Antibody Fv variants against an InsJ-like helix-turn-helix protein

The target was the insertion element IS150 protein InsJ-like helix-turn-helix domain-containing protein from Lachnospiraceae, possibly a single domain of it. The site lay in the N-terminal half of the sequence, on helices and their adjoining loops.

Target sequence: MSRKSKIDAVKKVEIVEQYLNGELSQKGAAKMCGVNKRSVQDWIRIYKTDGPESLLSPKTNKRYSKELKLQAVHAYLSGEGSLDEICVKFGIRQHSQLSSWIKAYNEGKN

Starting antibody Fv: VH: QVQLQESGPGLVKPSQTLSLTCSFSGFSFSTNSLGAGWIRQPSGKGLEWLAHILLFGGTQYNPSLKSRLTISKDTSKNQVSLKITSVTAADTAVYFCAHDGDDYNVLDYWGQGTLVTVSS VL: DIQMTQSTSSLSASVGDRVTITCRASQSIDDELNWYQQKPGKAVKLLIYYADNLQSGVPSRFSGSGSGTDYTLTISSLQQEDFATYFCQQALNMRFTFGQGTKLEIK

This is the structural model for those sequences.
Amino acid sequence: MSRKSKIDAVKKVEIVEQYLNGELSQKGAAKMCGVNKRSVQDWIRIYKTDGPESLLSPKTNKRYSKELKLQAVHAYLSGEGSLDEICVKFGIRQHSQLSSWIKAYNEGKN
Amino acid sequence: QVQLQESGPGLVKPSQTLSLTCSFSGFSFSTNSLGAGWIRQPSGKGLEWLAHILLFGGTQYNPSLKSRLTISKDTSKNQVSLKITSVTAADTAVYFCAHDGDDYNVLDYWGQGTLVTVSS
Amino acid sequence: DIQMTQSTSSLSASVGDRVTITCRASQSIDDELNWYQQKPGKAVKLLIYYADNLQSGVPSRFSGSGSGTDYTLTISSLQQEDFATYFCQQALNMRFTFGQGTKLEIK
């Protein structure tokens, strides 16, 4: 159903811009949209990185180099920060991406 | 380790244009940042935000200074720049650049600052 | 626009003291508030983001609290290296409004 993505995308852009203008808090946005705050944070990150048009389509996978993925995994496993902090440090759009890389790394080690 | 280094002229005469450059090292601005901003601090005074640029190119300016400010980025050089036109003694300050690497509106890494004095 | 007020411009304290620094916003900012530490000639350091989240690498003696318009930075046991100026900053928008700062000095 592509109707959801178009209606949701316009609302996501509106919500992020209201947040960045100080009209709405992250908690307020999450409550208004019926999502958790992490979802709003993902929208803000995408907007800041790729602009408003990036929120209008189905999620496009950002390409991450093998070296960046390995560096992020090693930083997490070495205790250099939380998943959130590592994602910010390495420019990773979604926490689930880092989690999947950690899982793959651990499985390949054993 | 993320490091930011401001570069500026030190001394500028009134009415000239002040140009500042922020160089990022220890990471790439294009892959590790959501944006960057400029903040200044006159001697013995508080912090005044000047401008912010997002990675996609969106900009925001302090409304009281907007007509004199231009922020830009050059991702190939790992740099962010600020220009302030028609400077006066009121523009004498330490100028900081700062990194926006988060989905919060937070400046998680700052440079050490560079002093700019506007004097005849 | 959102104004941030730190009513105390300077505090004197001794190593080992518990210190609190307060910050008030001109409107509710719903926990969208950050705390920074500044020492002369040094890069400004992020301490706390989103009211109460400790930045990576910041000692656990630092904590943030508050809600609505009123926020507090607490240092549970002051160390020699903690003598600095502390700024709050509203995070509700990208205009990054700062409080005027609170200088923490050796008693």

The site took in parts of target Tyr19 to Gly28 and Lys37 to Pro52. Numbering is sequential along each chain and follows no antibody scheme. Antibody residues are labelled heavy or light, and all others belong to the target. The structures and outcomes described here were predicted by models, and none was tested by experiment.

1. Light Leu92→Ile was made in CDR-L3 of the starting design, whose placement on the target was too uncertain to assign contacts. Predicted affinity was essentially unchanged, and the start remained the current lead. Moving the side-chain branch nearer the backbone left the pose unresolved.

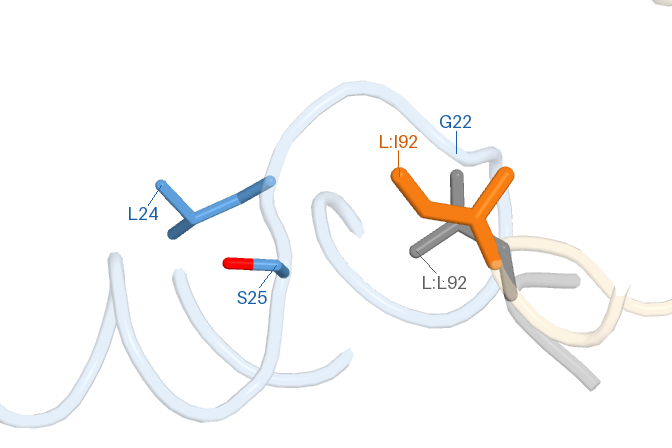
Light Leu92→Ile, with the old side chain in gray, the new one in orange, and target Gly22, Leu24 and Ser25 in blue. Each close-up shows one of several predicted models, with close polar atoms joined by dashes; the text goes by what most predictions agree on, which may be fewer bonds.

2. Heavy Asp100→Ile in CDR-H3 was paired with light Glu32→Asp in CDR-L1; neither original residue had reliably known partners. The modelled interaction got weaker, and the pair was dropped. One substitution removed a charge and the other shortened an acidic side chain, but their effects could not be separated, and the pose stayed uncertain.

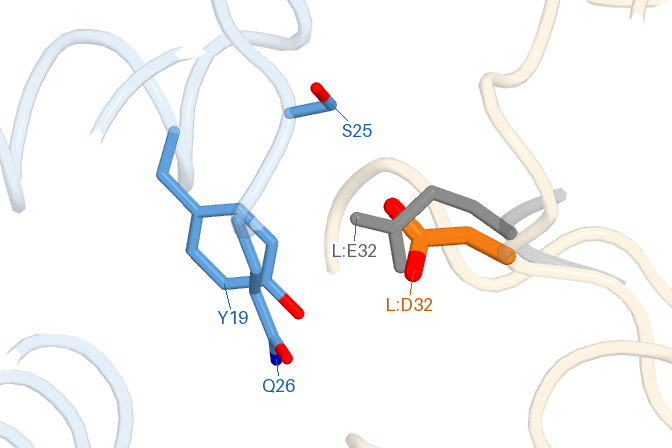
Light Glu32→Asp near target Tyr19, Ser25 and Gln26, with the old binder overlaid on the new pose.

3. Heavy Asp100→Tyr exchanged the same small acid, still without defined contacts, for an aromatic ring. The substitution was computed to be unfavorable. Lost charge or added bulk may have been responsible, but there was no dependable pose to check.

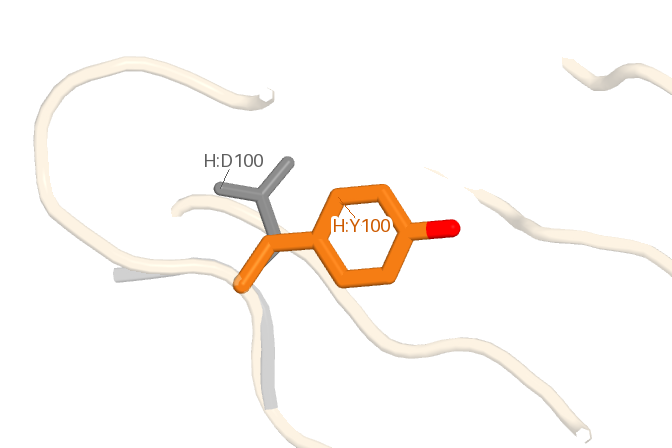
Heavy Asp100→Tyr in overlay, with no target residue near enough to draw.

4. Heavy Tyr104→Pro replaced a CDR-H3 aromatic whose partners were unknown. Predicted affinity was lower than for the start. Proline restricts the backbone and lacks tyrosine's hydroxyl, though the unresolved complex offered no specific explanation.

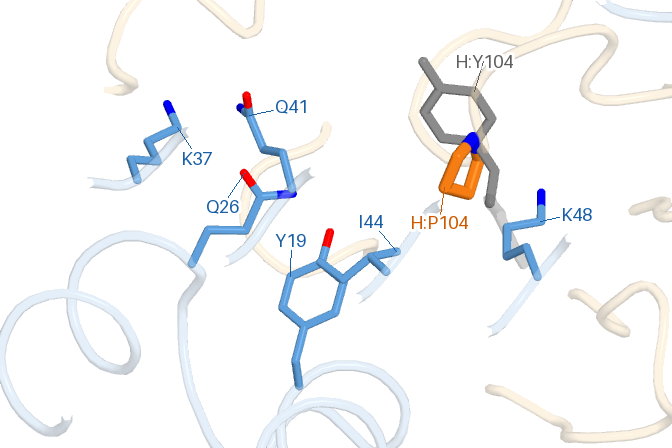
Heavy Tyr104→Pro among target residues including Tyr19, Gln26, Gln41 and Ile44.

5. Heavy Asp100→Gln put a neutral amide in place of the acid, whose contacts remained unassigned. This was predicted to diminish binding, so the start stayed the current lead. No reliable pose emerged, but every replacement tried here so far had removed the negative charge, suggesting that it mattered.

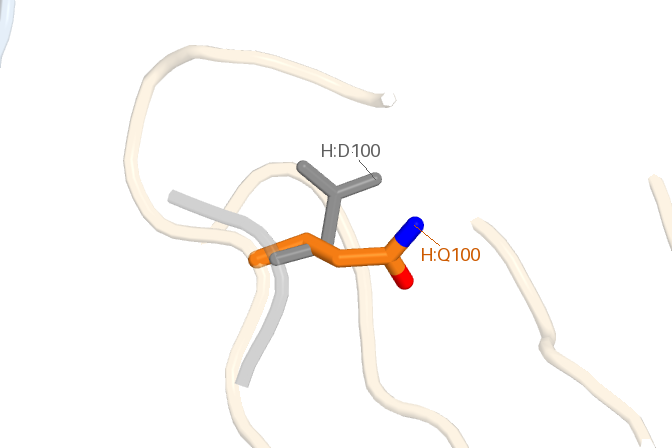
Heavy Asp100→Gln in overlay, with no target residue within drawing distance.

6. Heavy Gln60→Phe changed a polar CDR-H2 residue with no established partner. The modelled interaction got stronger, and this variant became the current lead. The complex now had a credible pose, with heavy Phe60 resting against target Leu20. Covering that nonpolar helix side chain with a ring probably helped anchor the antibody.

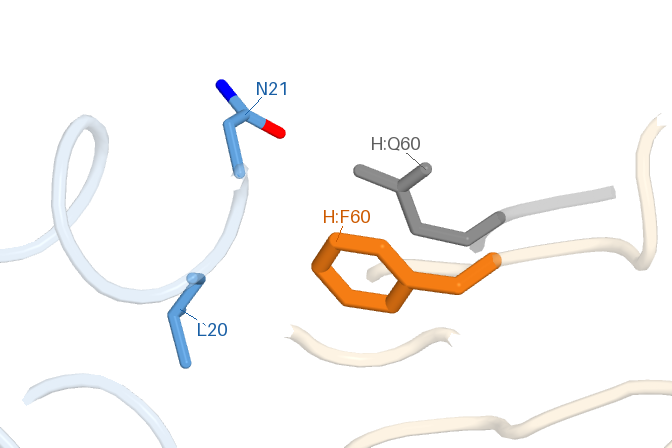
Heavy Gln60→Phe beside target Leu20 and Asn21.

7. Light Asn93→Gly removed a CDR-L3 side chain that lay against target Asn21 and Gly22. Predicted affinity was much higher, and the substitution joined the current lead. Light Gly93 only grazed target Tyr19 through Gly22, while light Glu32 traded a hydrogen bond to Tyr19 for contact with Ser25. Glycine may have relieved crowding or allowed a better loop conformation, since its own contacts hardly explained the gain.

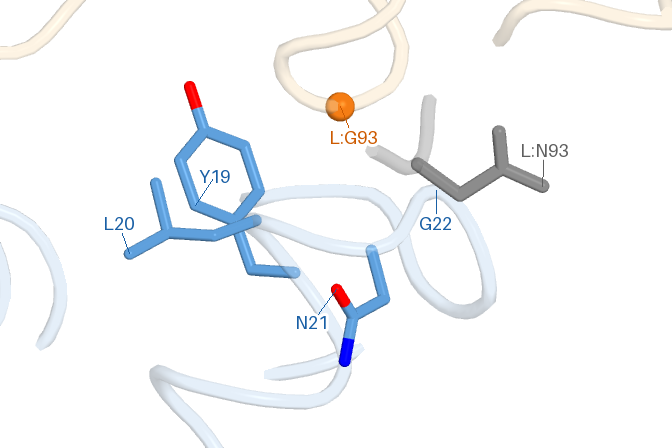
Light Asn93→Gly with target Tyr19, Leu20, Asn21 and Gly22.

8. Heavy Tyr104→Pro was made again, now in a lead where the tyrosine touched and hydrogen-bonded to target Gln41. It was computed to be unfavorable and was not kept. The pose shifted: the proline met target Ile44 and heavy Asp102 gained a salt bridge to Arg45, but heavy Asp103 lost contacts with Gln26 and Gln41. The new arrangement apparently did not repay the disruption of CDR-H3.

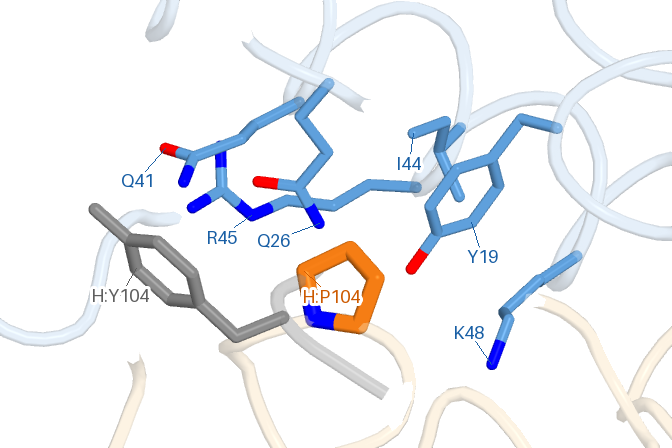
Heavy Tyr104→Pro in overlay, with target residues including Gln26, Gln41, Ile44 and Arg45.

9. Heavy Phe56→Thr altered a CDR-H2 residue that covered target Tyr47, Lys48, Asp50, Gly51 and Pro52 and shared a main-chain hydrogen bond with Lys48. The modelled interaction got much weaker. Threonine reached only target Thr49 and Asp50, and heavy residues 55, 56 and 102 all lost backbone bonds to Lys48. The broad ring had probably seated the loop over this helix end in a way that a small side chain could not.

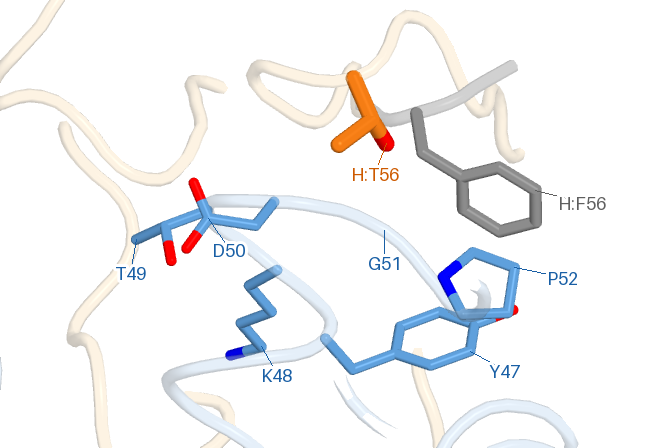
Heavy Phe56→Thr against target Tyr47 through Pro52.

10. Heavy Leu54→Arg introduced a positive charge into CDR-H2, where leucine had contacted target Tyr47 and Lys48. Predicted affinity was far lower. In a shifted pose, the arginine touched target Leu20 and sat close to Lys48, while heavy Leu55 lost its hold on Lys48 and Thr49. Repulsion between the two positive side chains was a likely cause.

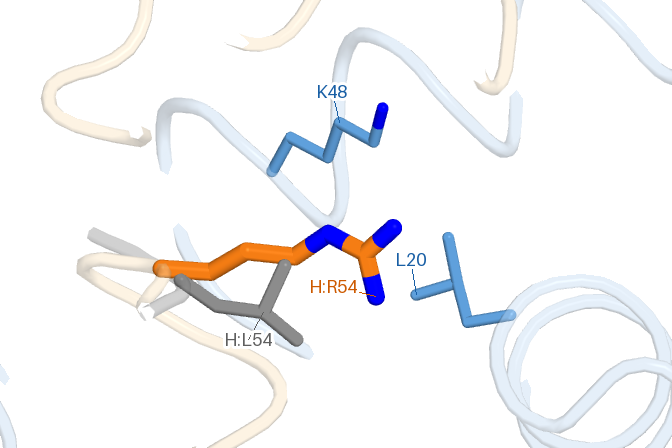
Heavy Leu54→Arg in overlay near target Leu20 and Lys48.

11. Heavy Asp103→Tyr replaced a CDR-H3 acid that formed a salt bridge with target Arg45, touched Gln41 and Ile44, and made a backbone hydrogen bond to Gln26. The change was computed to be about neutral, and the current lead stood. Tyrosine lost the salt bridge but still met all those residues, adding hydrogen bonds to target Gln41 and Asp84 and a backbone bond to Tyr19. These gains may have offset the missing charge pair.

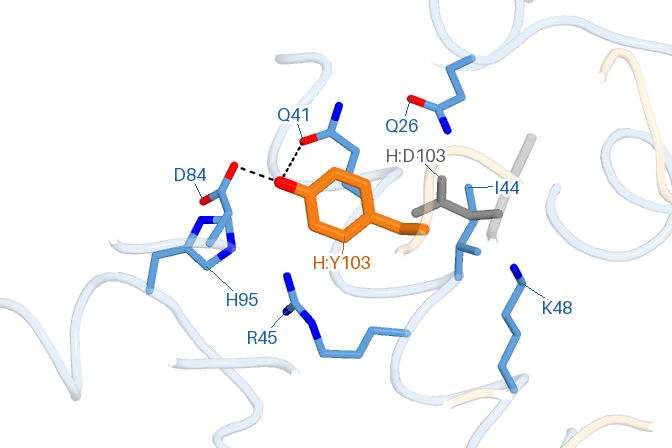
Heavy Asp103→Tyr with target residues including Gln26, Gln41, Ile44, Arg45 and Asp84.

12. Heavy Asn105→Trp enlarged a CDR-H3 residue that lay against target Tyr19 and hydrogen-bonded to both Tyr19 and Lys48. It was predicted to diminish binding sharply. Tryptophan contacted target Tyr19 and Leu20 and made a backbone bond to Tyr19, but both side-chain hydrogen bonds were gone. A compact amide bridging two helices seemed to suit this spot better than extra nonpolar surface.

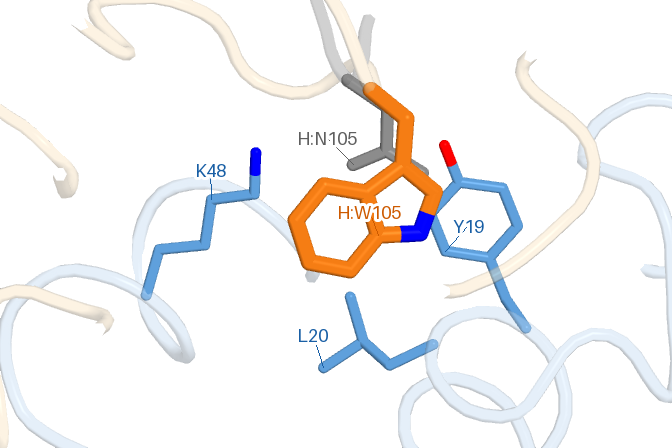
Heavy Asn105→Trp in overlay with target Tyr19, Leu20 and Lys48.

13. Light Met94→Trp changed a CDR-L3 residue that held target Leu20 through packing and a main-chain hydrogen bond. The modelled interaction got weaker. Tryptophan kept both contacts and also reached Lys48, while heavy Tyr104 moved its packing from Gln41 to Gln26. The larger ring may have disturbed CDR-H3.

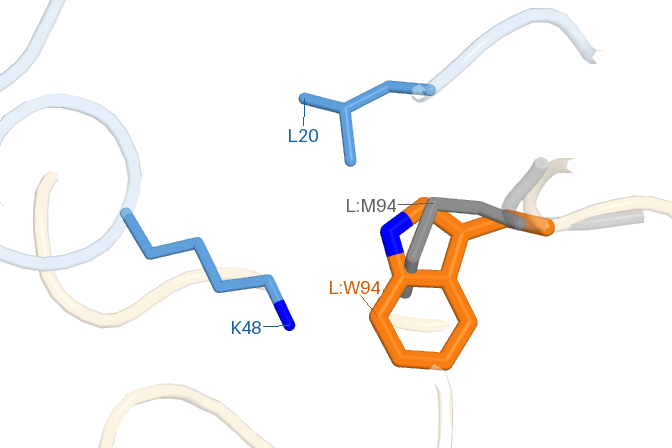
Light Met94→Trp in overlay beside target Leu20 and Lys48.

14. Light Ala91→Trp placed a large ring in CDR-L3, where alanine had just brushed target Tyr19. Predicted affinity was lower, leaving the round 7 design as the current lead. Tryptophan pressed against target Tyr19 and Gln26, but heavy Tyr104 lost its hydrogen bond to Gln41 and heavy Asn105 its packing against Tyr19. Added light-chain bulk again appeared to compete with heavy-chain contacts.

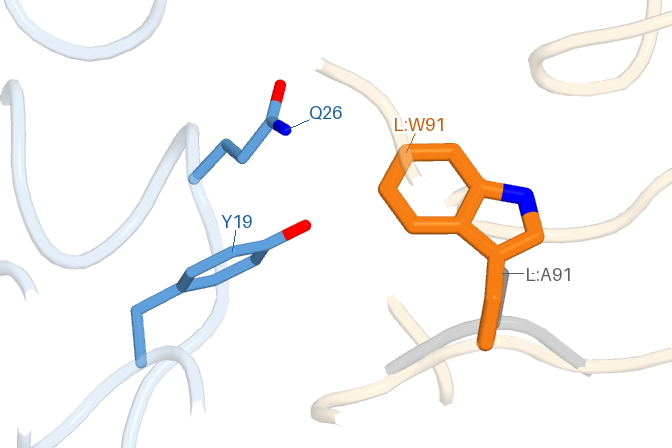
Light Ala91→Trp in overlay with target Tyr19 and Gln26.

15. Heavy Ser33→Gly in CDR-H1 was combined with heavy Asp100→Glu. The serine had made marginal contact with target Thr49, and the aspartate a salt bridge with Lys48. Together they were predicted to boost binding, and both entered the current lead. Glycine still skimmed Thr49, while glutamate kept the salt bridge and added packing against Lys48. Heavy Leu54 lost contact with Tyr47, and heavy Asp102 its backbone bond to Lys48. The longer acid plausibly fitted the lysine better, but neither substitution was tried alone.

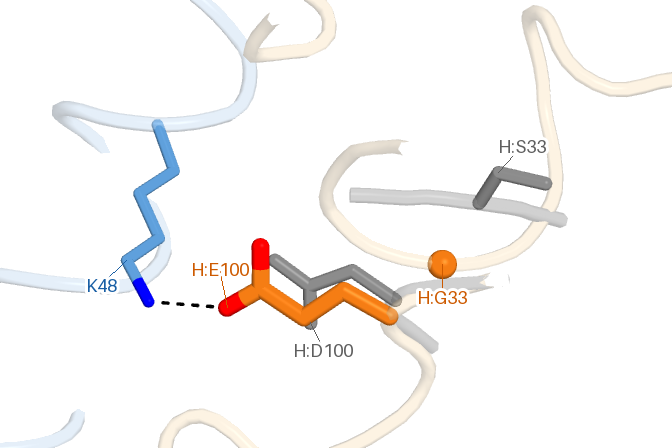
Heavy Asp100→Glu and heavy Ser33→Gly in overlay, with target Lys48.

16. Heavy Asp103→Asn neutralized the residue that paired with target Arg45, touched Gln41 and bonded through its backbone to Gln26. This was computed to be strongly unfavorable. Asparagine held no stable target contact, and light Tyr50 lost its contacts with Lys27 and Lys37. Taken with round 11, this suggested that the position needed either a negative charge or enough reach to make compensating contacts.

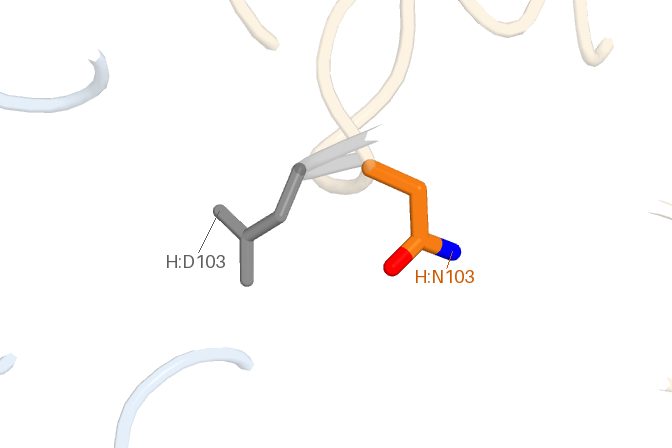
Heavy Asp103→Asn in overlay, with no target residue close enough to show.

17. Heavy Phe56→Arg put a flexible, charged side chain in place of the ring spanning target Tyr47, Lys48 and Asp50 through Pro52. Predicted affinity was much lower. Arginine kept the main-chain bond to Lys48, touched Thr49 through Gly51, hydrogen-bonded to the Asp50 backbone and formed a salt bridge with Glu53. Like threonine, however, it lost Tyr47 and Pro52, suggesting that polar contacts could not replace packing against those rings.

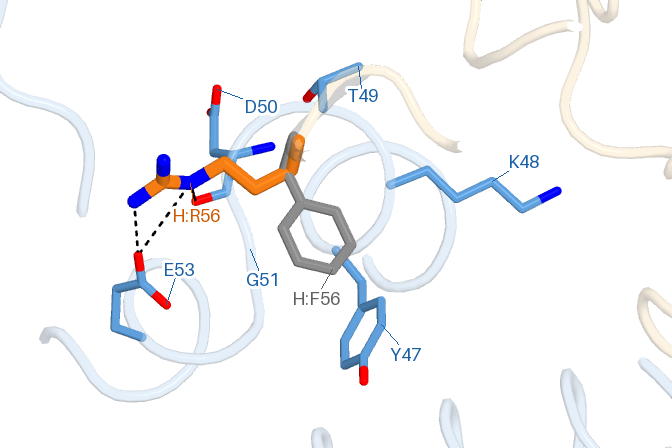
Heavy Phe56→Arg in overlay with target Tyr47 through Gly51 and Glu53.

18. Light Glu32→Gln was made together with light Leu92→Thr. The glutamate had touched target Ser25 and hydrogen-bonded to the Gln26 backbone, while the leucine lay on Gly22 and Ser25. The modelled interaction got far weaker, and the pair was dropped. Glutamine hydrogen-bonded to Gln26, and threonine only grazed Tyr19. Heavy Leu54 and heavy Tyr104 gained contacts, but heavy Asp103 lost those with Gln26, Gln41 and Arg45. Poorer coverage of the target loop may have unsettled CDR-H3, though neither substitution could be singled out.

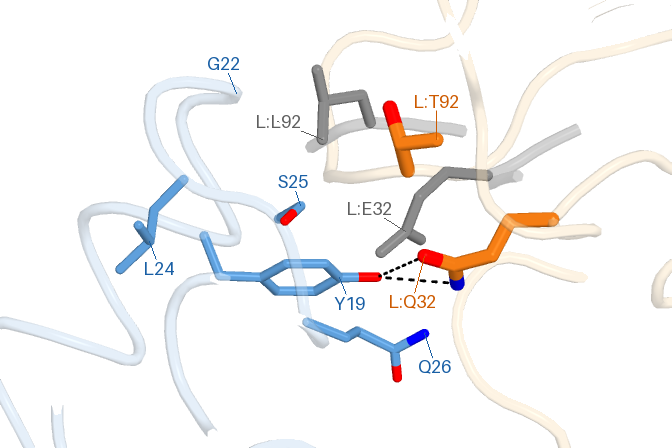
Light Glu32→Gln and light Leu92→Thr with target Tyr19, Gly22, Leu24, Ser25 and Gln26.

The best design overall came from round 15 and carried heavy Ser33→Gly, heavy Gln60→Phe, heavy Asp100→Glu and light Asn93→Gly. Its predicted affinity was far higher than that of the start, and its interface was modelled with confidence.

Final sequence: VH: QVQLQESGPGLVKPSQTLSLTCSFSGFSFSTNGLGAGWIRQPSGKGLEWLAHILLFGGTFYNPSLKSRLTISKDTSKNQVSLKITSVTAADTAVYFCAHEGDDYNVLDYWGQGTLVTVSS VL: DIQMTQSTSSLSASVGDRVTITCRASQSIDDELNWYQQKPGKAVKLLIYYADNLQSGVPSRFSGSGSGTDYTLTISSLQQEDFATYFCQQALGMRFTFGQGTKLEIK

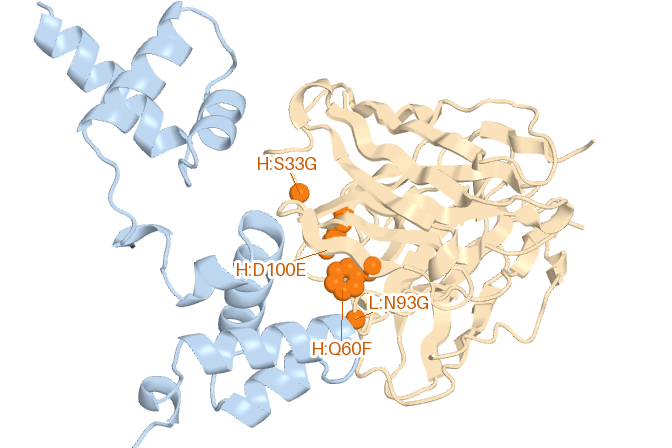
The whole final complex, with the target in pale blue, the binder in pale orange and the side chains that differ from the start as orange spheres.

The predictions favored a binder that surrounded target Lys48, with an acid at heavy 100, a small hydrogen-bonding amide at heavy 105, leucines at heavy 34 and 54, and main-chain bonds from heavy 55 and 56. They also favored aromatic rings at heavy 56, over target Tyr47 and Pro52, and at heavy 60, against Leu20. Target Gln41 and Arg45 were served by tyrosine at heavy 104 and aspartate at heavy 103, where tyrosine did about as well. Along target Leu20 to Lys27, the preferred light chain had glycine at 93, methionine at 94, leucine at 92 and acids at 30 to 32, although light 30 and 31 were never varied. The models argued against positive charge near target Lys48, loss of the heavy 56 ring or the heavy 100 charge, asparagine at heavy 103, proline at heavy 104, and tryptophan at heavy 105, light 91 or light 94, where new contacts came at the expense of existing ones.